# Sequence swaps in a minibinder against a DinB family protein

The target was a DinB family protein from Bacteroidota.

Target sequence: MEKEAMIQLLQQNYAQLIQQVSQLDDRSLLHAPHEKWNALQQVDHLIKSVTPVSKAFAIPSFILSWRFGVANRPSRSYDALVDRYHIKLQAGGRASAAFVPPTVIAVTEKGRLLQELEKVTNQLIRRTASYKEFALDKYILPHPLLGMITLREMIYFTAYHASHHGKTIQHGLISLG

Starting binder sequence: QPDFDPNDPEYQEFAEIFFKAKAEAGDDPEELLRLVLKFLYENFDPEDEFLLMFPIIDKYKDEDDDLDKEKFEKYLYR

Computed backbone of the complex, before any changes:
Amino acid sequence: MEKEAMIQLLQQNYAQLIQQVSQLDDRSLLHAPHEKWNALQQVDHLIKSVTPVSKAFAIPSFILSWRFGVANRPSRSYDALVDRYHIKLQAGGRASAAFVPPTVIAVTEKGRLLQELEKVTNQLIRRTASYKEFALDKYILPHPLLGMITLREMIYFTAYHASHHGKTIQHGLISLG
Amino acid sequence: QPDFDPNDPEYQEFAEIFFKAKAEAGDDPEELLRLVLKFLYENFDPEDEFLLMFPIIDKYKDEDDDLDKEKFEKYLYR
Repeated sequence: MEKEAMIQLLQQNYAQLIQQVSQLDDRSLLHAPHEKWNALQQVDHLIKSVTPVSKAFAIPSFILSWRFGVANRPSRSYDALVDRYHIKLQAGGRASAAFVPPTVIAVTEKGRLLQELEKVTNQLIRRTASYKEFALDKYILPHPLLGMITLREMIYFTAYHASHHGKTIQHGLISLG
Repeated sequence: QPDFDPNDPEYQEFAEIFFKAKAEAGDDPEELLRLVLKFLYENFDPEDEFLLMFPIIDKYKDEDDDLDKEKFEKYLYR
């Protein structure tokens, strides 16, 4: 997937999630079936997940290569990366405490959280756009579940992650009577 | 051809931190890493999620895999 298509996917997936949550009433926002996260907690988790990626994409490439080296393999395809993510989840992977949302988030926080998510994703998009295509496959970053992955693969994960949690919100709301 | 936008404010701040640390550490790779992390910690007030990208941080986690800031600061300011 080329850089412009990845940027479009990031924009679409986060815009869709933001619109989905913005339309929820207070009862729907706080609905948490089966001890799972509610919609506000899902947004907070996504902010926590995107923020370090956005910071890392501002690191000069000579610092990235100094610290992490460069890739020794091609980037996976989008589908291959997503399949690998699900394999890691099924093997017992879970969010570390740093990515776990607060147990209580007030419904009055909805506007602030959605604005923050939009801000950090737009920042990541601008930084991604500044990379040349070859650099997205050359430099690598650590992912807590996926190990060392390329910048391209990190964008694939970040785009998919919004879709994954958006579906979790939708499925949770089916049980709301 | 640059492979990044040199006008990004955080890009310039990261570059400045690295060169400040390099000037002090010289050719000592462990000291360079410590000083880079020290200056990041001081200048960005970085989220724990960002610090956890550095494998050295594994030494400064508590039993819940959270960053033990007291131990980490002892390393940074040794």

All structures, and the effect of every swap, were inferred from computer predictions rather than measured.

## Glu10Gln and Tyr11Ile

Glu10Gln and Tyr11Ile, applied to helix 1, yielded a looser predicted binder than the starting design, which remained the incumbent. Glu10 had formed salt bridges with target Lys55 and Arg127, while Tyr11 had rested against target Pro60. The mutant could not be placed reliably on the target. Losing the charge, the ring or both may have been responsible.

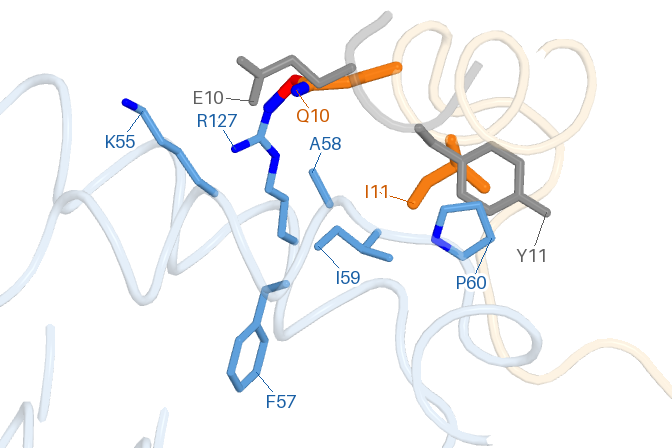
Glu10Gln and Tyr11Ile, with old side chains in gray, new ones in orange and target residues, including Lys55, Pro60 and Arg127, in blue. Only one of the repeated predictions is pictured each time, with dashes for its possible hydrogen bonds; a bond that most other predictions lack is treated as absent in the text.

## Phe19Glu

Our model estimated that Phe19Glu diminished binding. In helix 1, Phe19 had leaned on target Phe62, and with glutamate there the binder's position became uncertain. A carboxylate, which prefers water, was probably a poor partner for that nonpolar ring.

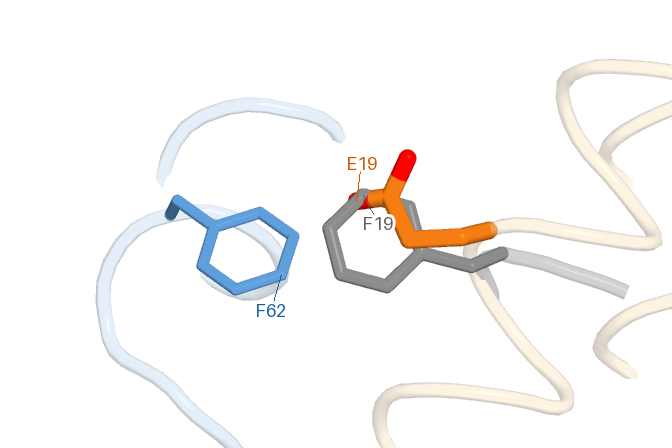
Phe19Glu beside target Phe62, with the mutant overlaid on the earlier pose.

## Asp8Trp

As I read the prediction, Asp8Trp was a loss for binding. Asp8, in the loop before helix 1, had paired with target Arg127, and no dependable complex emerged without it. Tryptophan can stack against arginine, but here it apparently could not stand in for a compact negative charge.

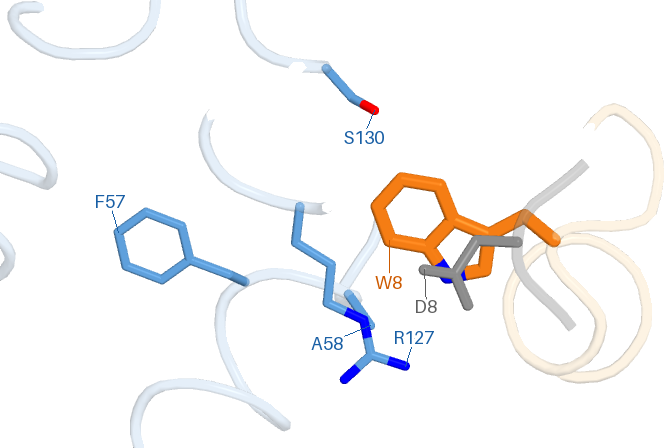
Asp8Trp overlaid on the earlier pose, near target Phe57, Ala58, Arg127 and Ser130.

## Glu10Trp

The bottom line on Glu10Trp was poorer predicted binding. The swap removed the helix 1 carboxylate that had bridged target Lys55 and Arg127, and left the docking unresolved. Both mutants lacking Glu10 had now fallen behind, suggesting that this basic patch favored an acidic partner.

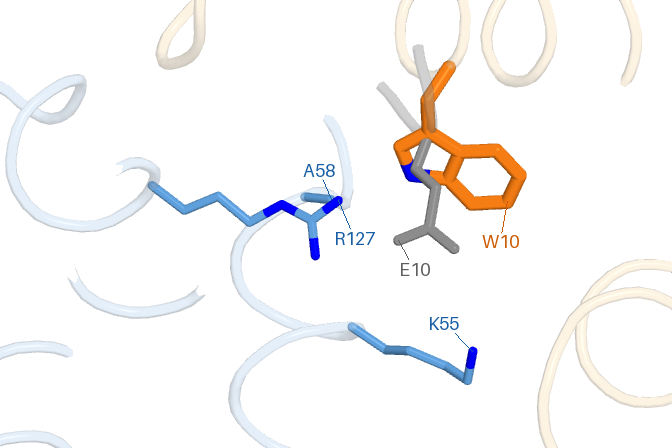
Glu10Trp overlaid on the earlier pose, near target Lys55, Ala58 and Arg127.

## Phe4Gln

Phe4Gln made predicted binding much stronger. In the binder's opening loop, Phe4 had only grazed target Ser130. Gln4 hydrogen-bonded to the target backbone at Phe57, Ile59 and Ser61, nestled against target Pro60 and Tyr131, and formed a hydrogen bond with that tyrosine too. An amide can both donate and accept hydrogen bonds, which likely suited backbone groups that a phenyl ring could not satisfy.

Elsewhere, binder Asp3 gained a backbone-to-backbone hydrogen bond with target Lys132 and contact with target Tyr139, while binder Asp48 gained a salt bridge to target Lys55. This mutant became the incumbent, carrying Gln4 forward.

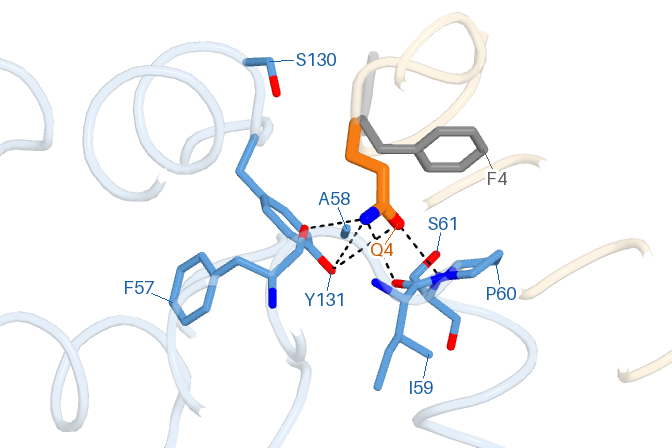
Phe4Gln among target Phe57, Ile59, Pro60, Ser61, Ser130 and Tyr131.

## Asp8Trp and Leu32Asp

Asp8Trp and Leu32Asp, applied to the new incumbent, yielded a far looser binder in the prediction. Asp8 had supplied a salt bridge to target Arg127, and Leu32 in helix 2 had lain against target Trp66. The mutant found no convincing placement. Asp8Trp had already been unfavorable alone, and a charge beside the target's indole plausibly added to the damage, though its share was not isolated.

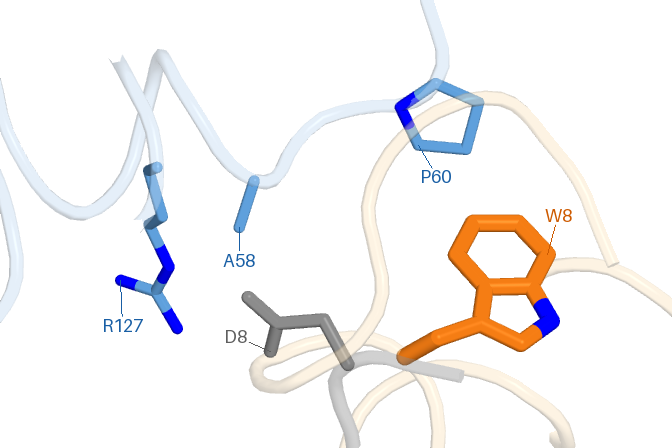
Asp8Trp near target Ala58, Pro60 and Arg127, with the mutant overlaid on the earlier pose.

## Pro55Leu

Our model estimated that Pro55Leu did not appreciably change binding. Pro55 in helix 3 had contacted target Phe68. Leucine kept that contact and added a backbone hydrogen bond to target Arg67, but binder Asp65 lost its hydrogen bond to the backbone of target Ala97. The changes may have cancelled out, and the incumbent stayed.

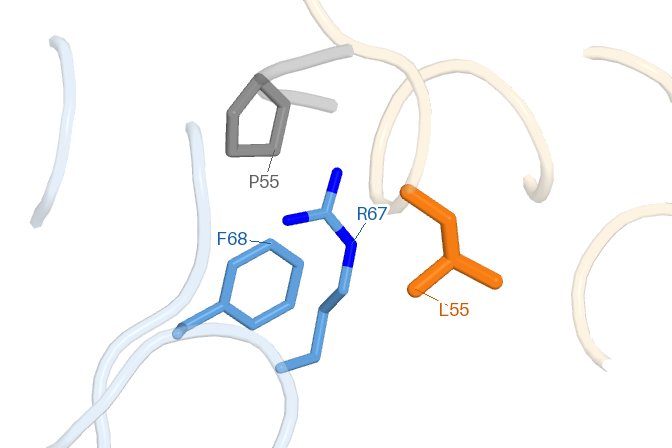
Pro55Leu beside target Arg67 and Phe68, with the old binder overlaid on the new pose.

## Leu52Tyr

The way I saw the prediction, Leu52Tyr was a non-event for binding. Leu52 in helix 3 had touched target Ile59, Ile63, Arg67 and Phe68, with a backbone hydrogen bond to Arg67. Tyrosine met target Ala98 instead, and binder Asp65 again lost its bond. The contacts did not explain why so much rearrangement mattered so little. The swap was not kept.

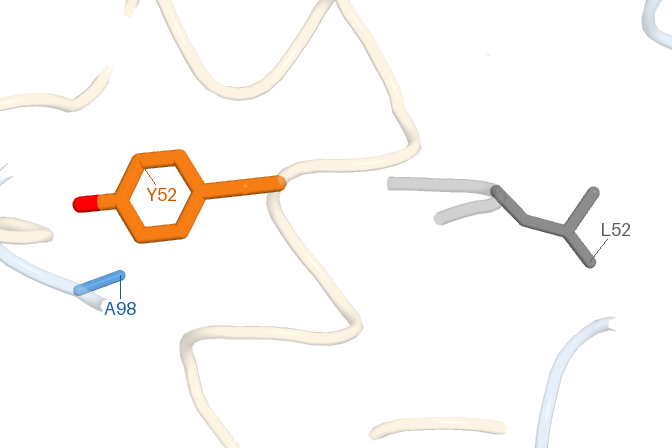
Leu52Tyr beside target Ala98, with the old binder overlaid on the new pose.

## Pro2Ala

For Pro2Ala, the bottom line was that computed binding was essentially unaffected. Proline and alanine alike merely brushed target Lys132 from the opening loop, so the rigid ring probably contributed little there. The incumbent retained Pro2.

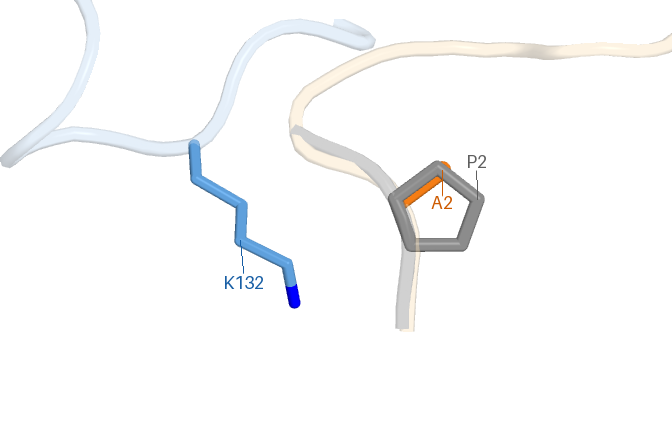
Pro2Ala next to target Lys132.

## Phe18Val

Phe18Val made modelled binding much weaker. From helix 1, Phe18 had reached a hydrophobic cluster of target Phe62, Ile63 and Trp66, whereas the valine mutant had no trustworthy docking. Being nonpolar was apparently not enough: valine is shorter, lacks an aromatic face and is less comfortable in a helix.

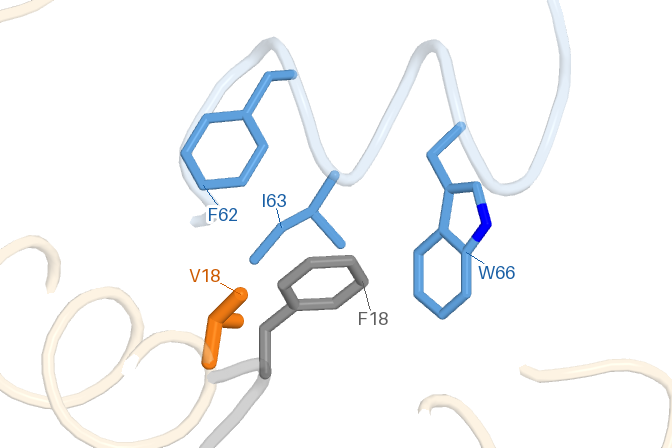
Phe18Val facing target Phe62, Ile63 and Trp66.

## Leu51Glu and Pro55Ile

With Leu51Glu and Pro55Ile, affinity was estimated to be close to the incumbent's. In helix 3, Leu51 had met target Pro52, Ala56 and Leu141, and Pro55 had met target Phe68. Neither replacement held a consistent contact, and binder Asp65 lost its bond. Binder Phe54, however, settled against target Ile59, perhaps compensating. Neither swap was carried forward.

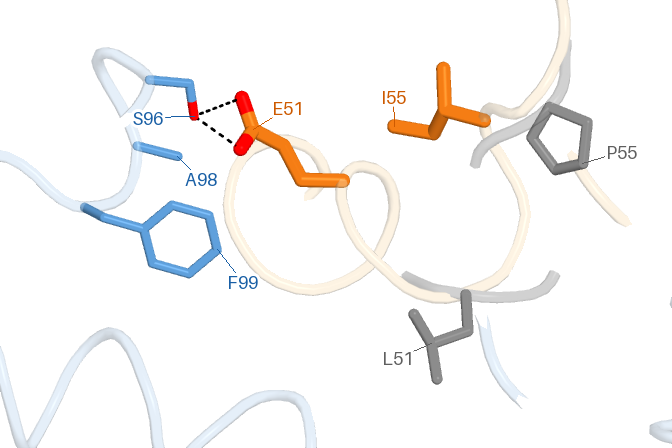
Leu51Glu and Pro55Ile with target Ser96, Ala98 and Phe99, the old binder overlaid on the new pose.

## Asp3Leu

Asp3Leu, applied to the opening loop, yielded a binder predicted to be about equivalent to the incumbent. Asp3 had hydrogen-bonded to target Ser61 and Tyr139 and lain against Tyr131, Ala135 and Tyr139. Leucine gave up those hydrogen bonds, kept the backbone bond to target Lys132, and contacted target Lys132, Phe134 and Tyr139. Binder Glu10 also gained a salt bridge to target Lys55, and binder Asp48 a contact with target Thr51. The gains seemingly offset the losses, and Asp3 stayed.

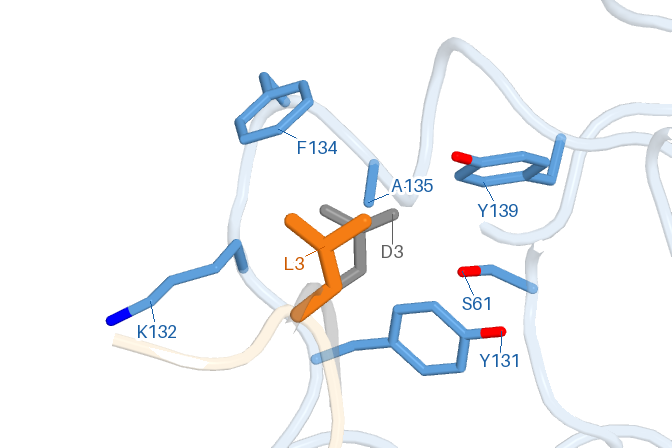
Asp3Leu among target Ser61, Tyr131, Lys132, Phe134, Ala135 and Tyr139.

## Asp8Pro and Phe14Tyr

Our model estimated that Asp8Pro with Phe14Tyr sharply diminished binding. Asp8 had paired with target Arg127, and Phe14 in helix 1 had covered target Ala58, Ile59 and Pro60. The mutant's arrangement was uncertain. Proline removed a charge and tyrosine brought a hydroxyl to a nonpolar patch, so either could have been at fault.

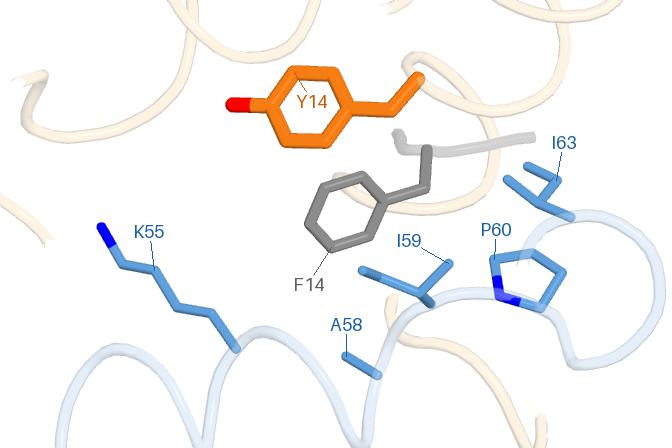
Phe14Tyr near target Ala58, Ile59 and Pro60, with the mutant overlaid on the earlier pose.

## Leu32Trp

To my eye, the prediction made Leu32Trp a large loss for binding. Like leucine, the new helix 2 side chain lay against target Trp66. Binder Met53 gained contact with target Pro142, while binder Asp65 lost its bond, as it had in harmless mutants. These contacts did not account for the drop, although the bulkier ring may have fitted poorly.

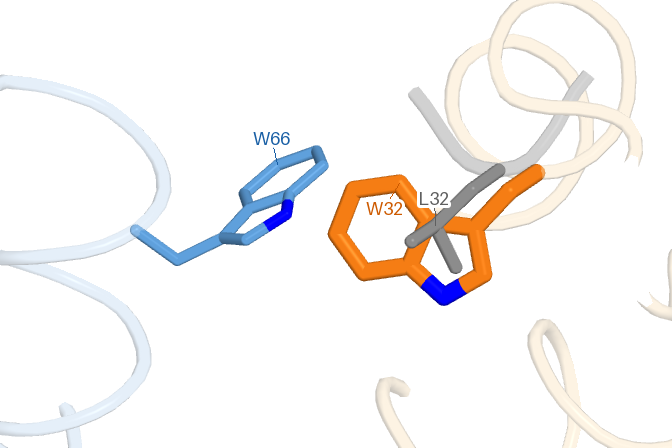
Leu32Trp against target Trp66.

## Phe44Arg and Lys61Glu

The bottom line on Phe44Arg with Lys61Glu was little change in expected binding. These binder loop residues had only skimmed target Lys55 and Ser96, respectively, and their replacements made no lasting contact, suggesting that both positions were peripheral. Binder Phe50 picked up target Ala56 and binder Phe54 reached target Phe68, while the Asp65 bond disappeared. The incumbent stood.

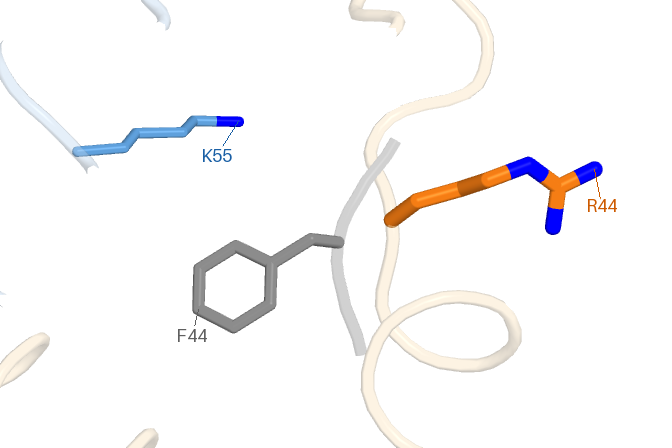
Phe44Arg near target Lys55.

## Asp48Ser and Asp62Asn

Asp48Ser and Asp62Asn, both in binder loops, made predicted binding scarcely different. Serine surrendered the salt bridge to target Lys55 and lightly touched target Lys48, Thr51 and Pro52. Position 62 had no persistent partner before or after. Binder Glu49 lost contact with target Ala98 and the Asp65 bond went, but binder Glu10 paired with target Lys55, possibly making up the difference. Neither swap was retained.

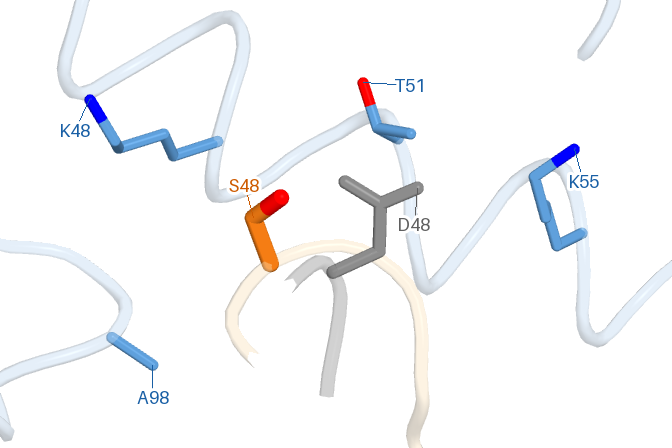
Asp48Ser with target Lys48, Thr51, Lys55 and Ala98.

## Phe14Glu

The Phe14Glu mutant's affinity was estimated to be far lower than the incumbent's. Without the helix 1 ring over target Ala58, Ile59 and Pro60, the model could not settle on a complex. This single swap showed that position 14 mattered in itself, probably because that nonpolar surface offered little to repay the burial of a polar group.

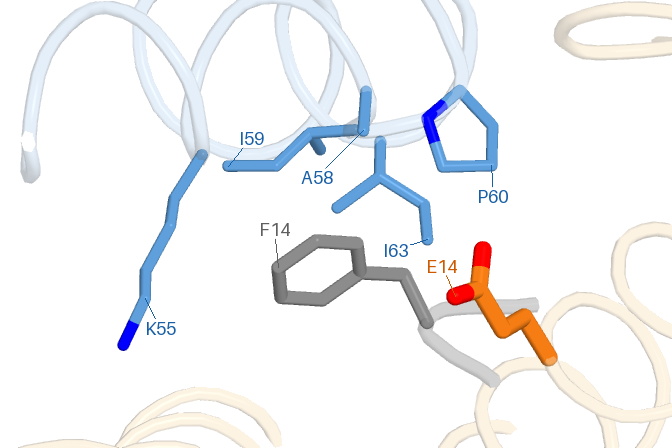
Phe14Glu overlaid on the earlier pose, near target Lys55, Ala58, Ile59, Pro60 and Ile63.

## Pro55Leu and Ile57Pro

Pro55Leu and Ile57Pro, applied together, yielded a tighter predicted binder. Pro55 in helix 3 had contacted target Phe68, while Ile57 in the following loop had lacked a regular partner. Both new residues only grazed target Arg67. The added contacts lay elsewhere: binder Phe50 reached target Ala56, and binder Met53 reached target Phe99 and His143. Binder Asp3 lost contact with target Tyr131, and the Asp65 bond was lost too.

Since Pro55Leu alone had been neutral, the gain appeared to need Ile57Pro, either by itself or in combination. Moving the proline may have reshaped the end of helix 3 and seated its side chains better. Both swaps were kept.

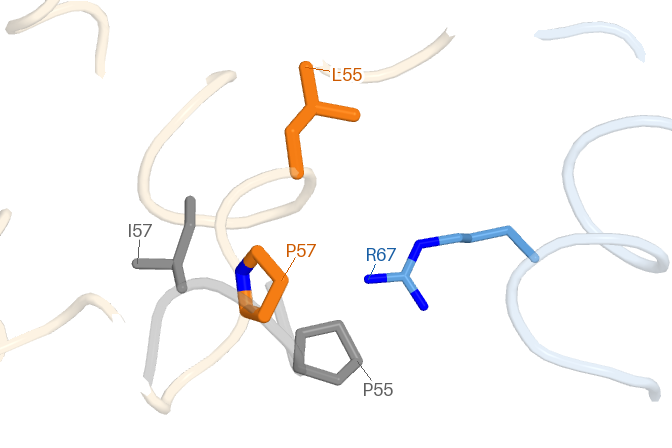
Pro55Leu and Ile57Pro near target Arg67, with the old binder overlaid on the new pose.

## The resulting design

The best design overall carried Phe4Gln, Pro55Leu and Ile57Pro. It ranked far above the start in predicted binding, with a confidently modelled interface.

Final binder sequence: QPDQDPNDPEYQEFAEIFFKAKAEAGDDPEELLRLVLKFLYENFDPEDEFLLMFLIPDKYKDEDDDLDKEKFEKYLYR

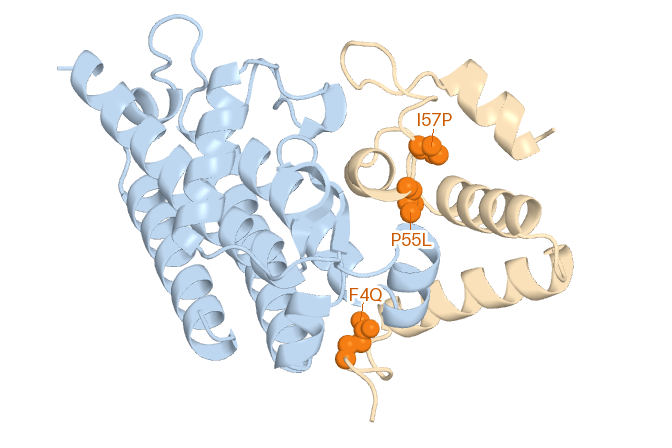
The whole final complex, with the target in pale blue, the binder in pale orange and side chains differing from the start as orange spheres.

## What this target wants from a binder

The predictions favored a hydrophobic face over the target stretch from Ala58 to Trp66. On the binder, that meant aromatic rings at 11, 14, 18 and 19, supported by aliphatic Leu32, Leu33 and Val36. Single swaps made the clearest case for phenylalanine at 14, 18 and 19 and leucine at 32.

Beside that face, they favored specific polar partners: glutamine at binder position 4 for the target backbone around Phe57 to Ser61, and acids at 8 and 10 for target Arg127.

In the final model, binder Glu49, Phe50, Met53 and Phe54 formed a second, largely nonpolar patch around target Pro52, Ala56, Phe99 and Leu141 to Pro144, while binder Asp66 hydrogen-bonded to the backbone of target Ala97. These residues were never swapped, so their requirements remained untested, but the predictions preferred Leu55 with Pro57 nearby. Binder positions 2, 3, 44, 48, 51, 52, 61 and 62 tolerated the swaps tried without benefit.

The changes to avoid, according to the predictions, were an acid at binder position 14 or 19, a small side chain at 18, a bulky ring or possibly a charge at 32, and replacement of the acids at 8 and 10.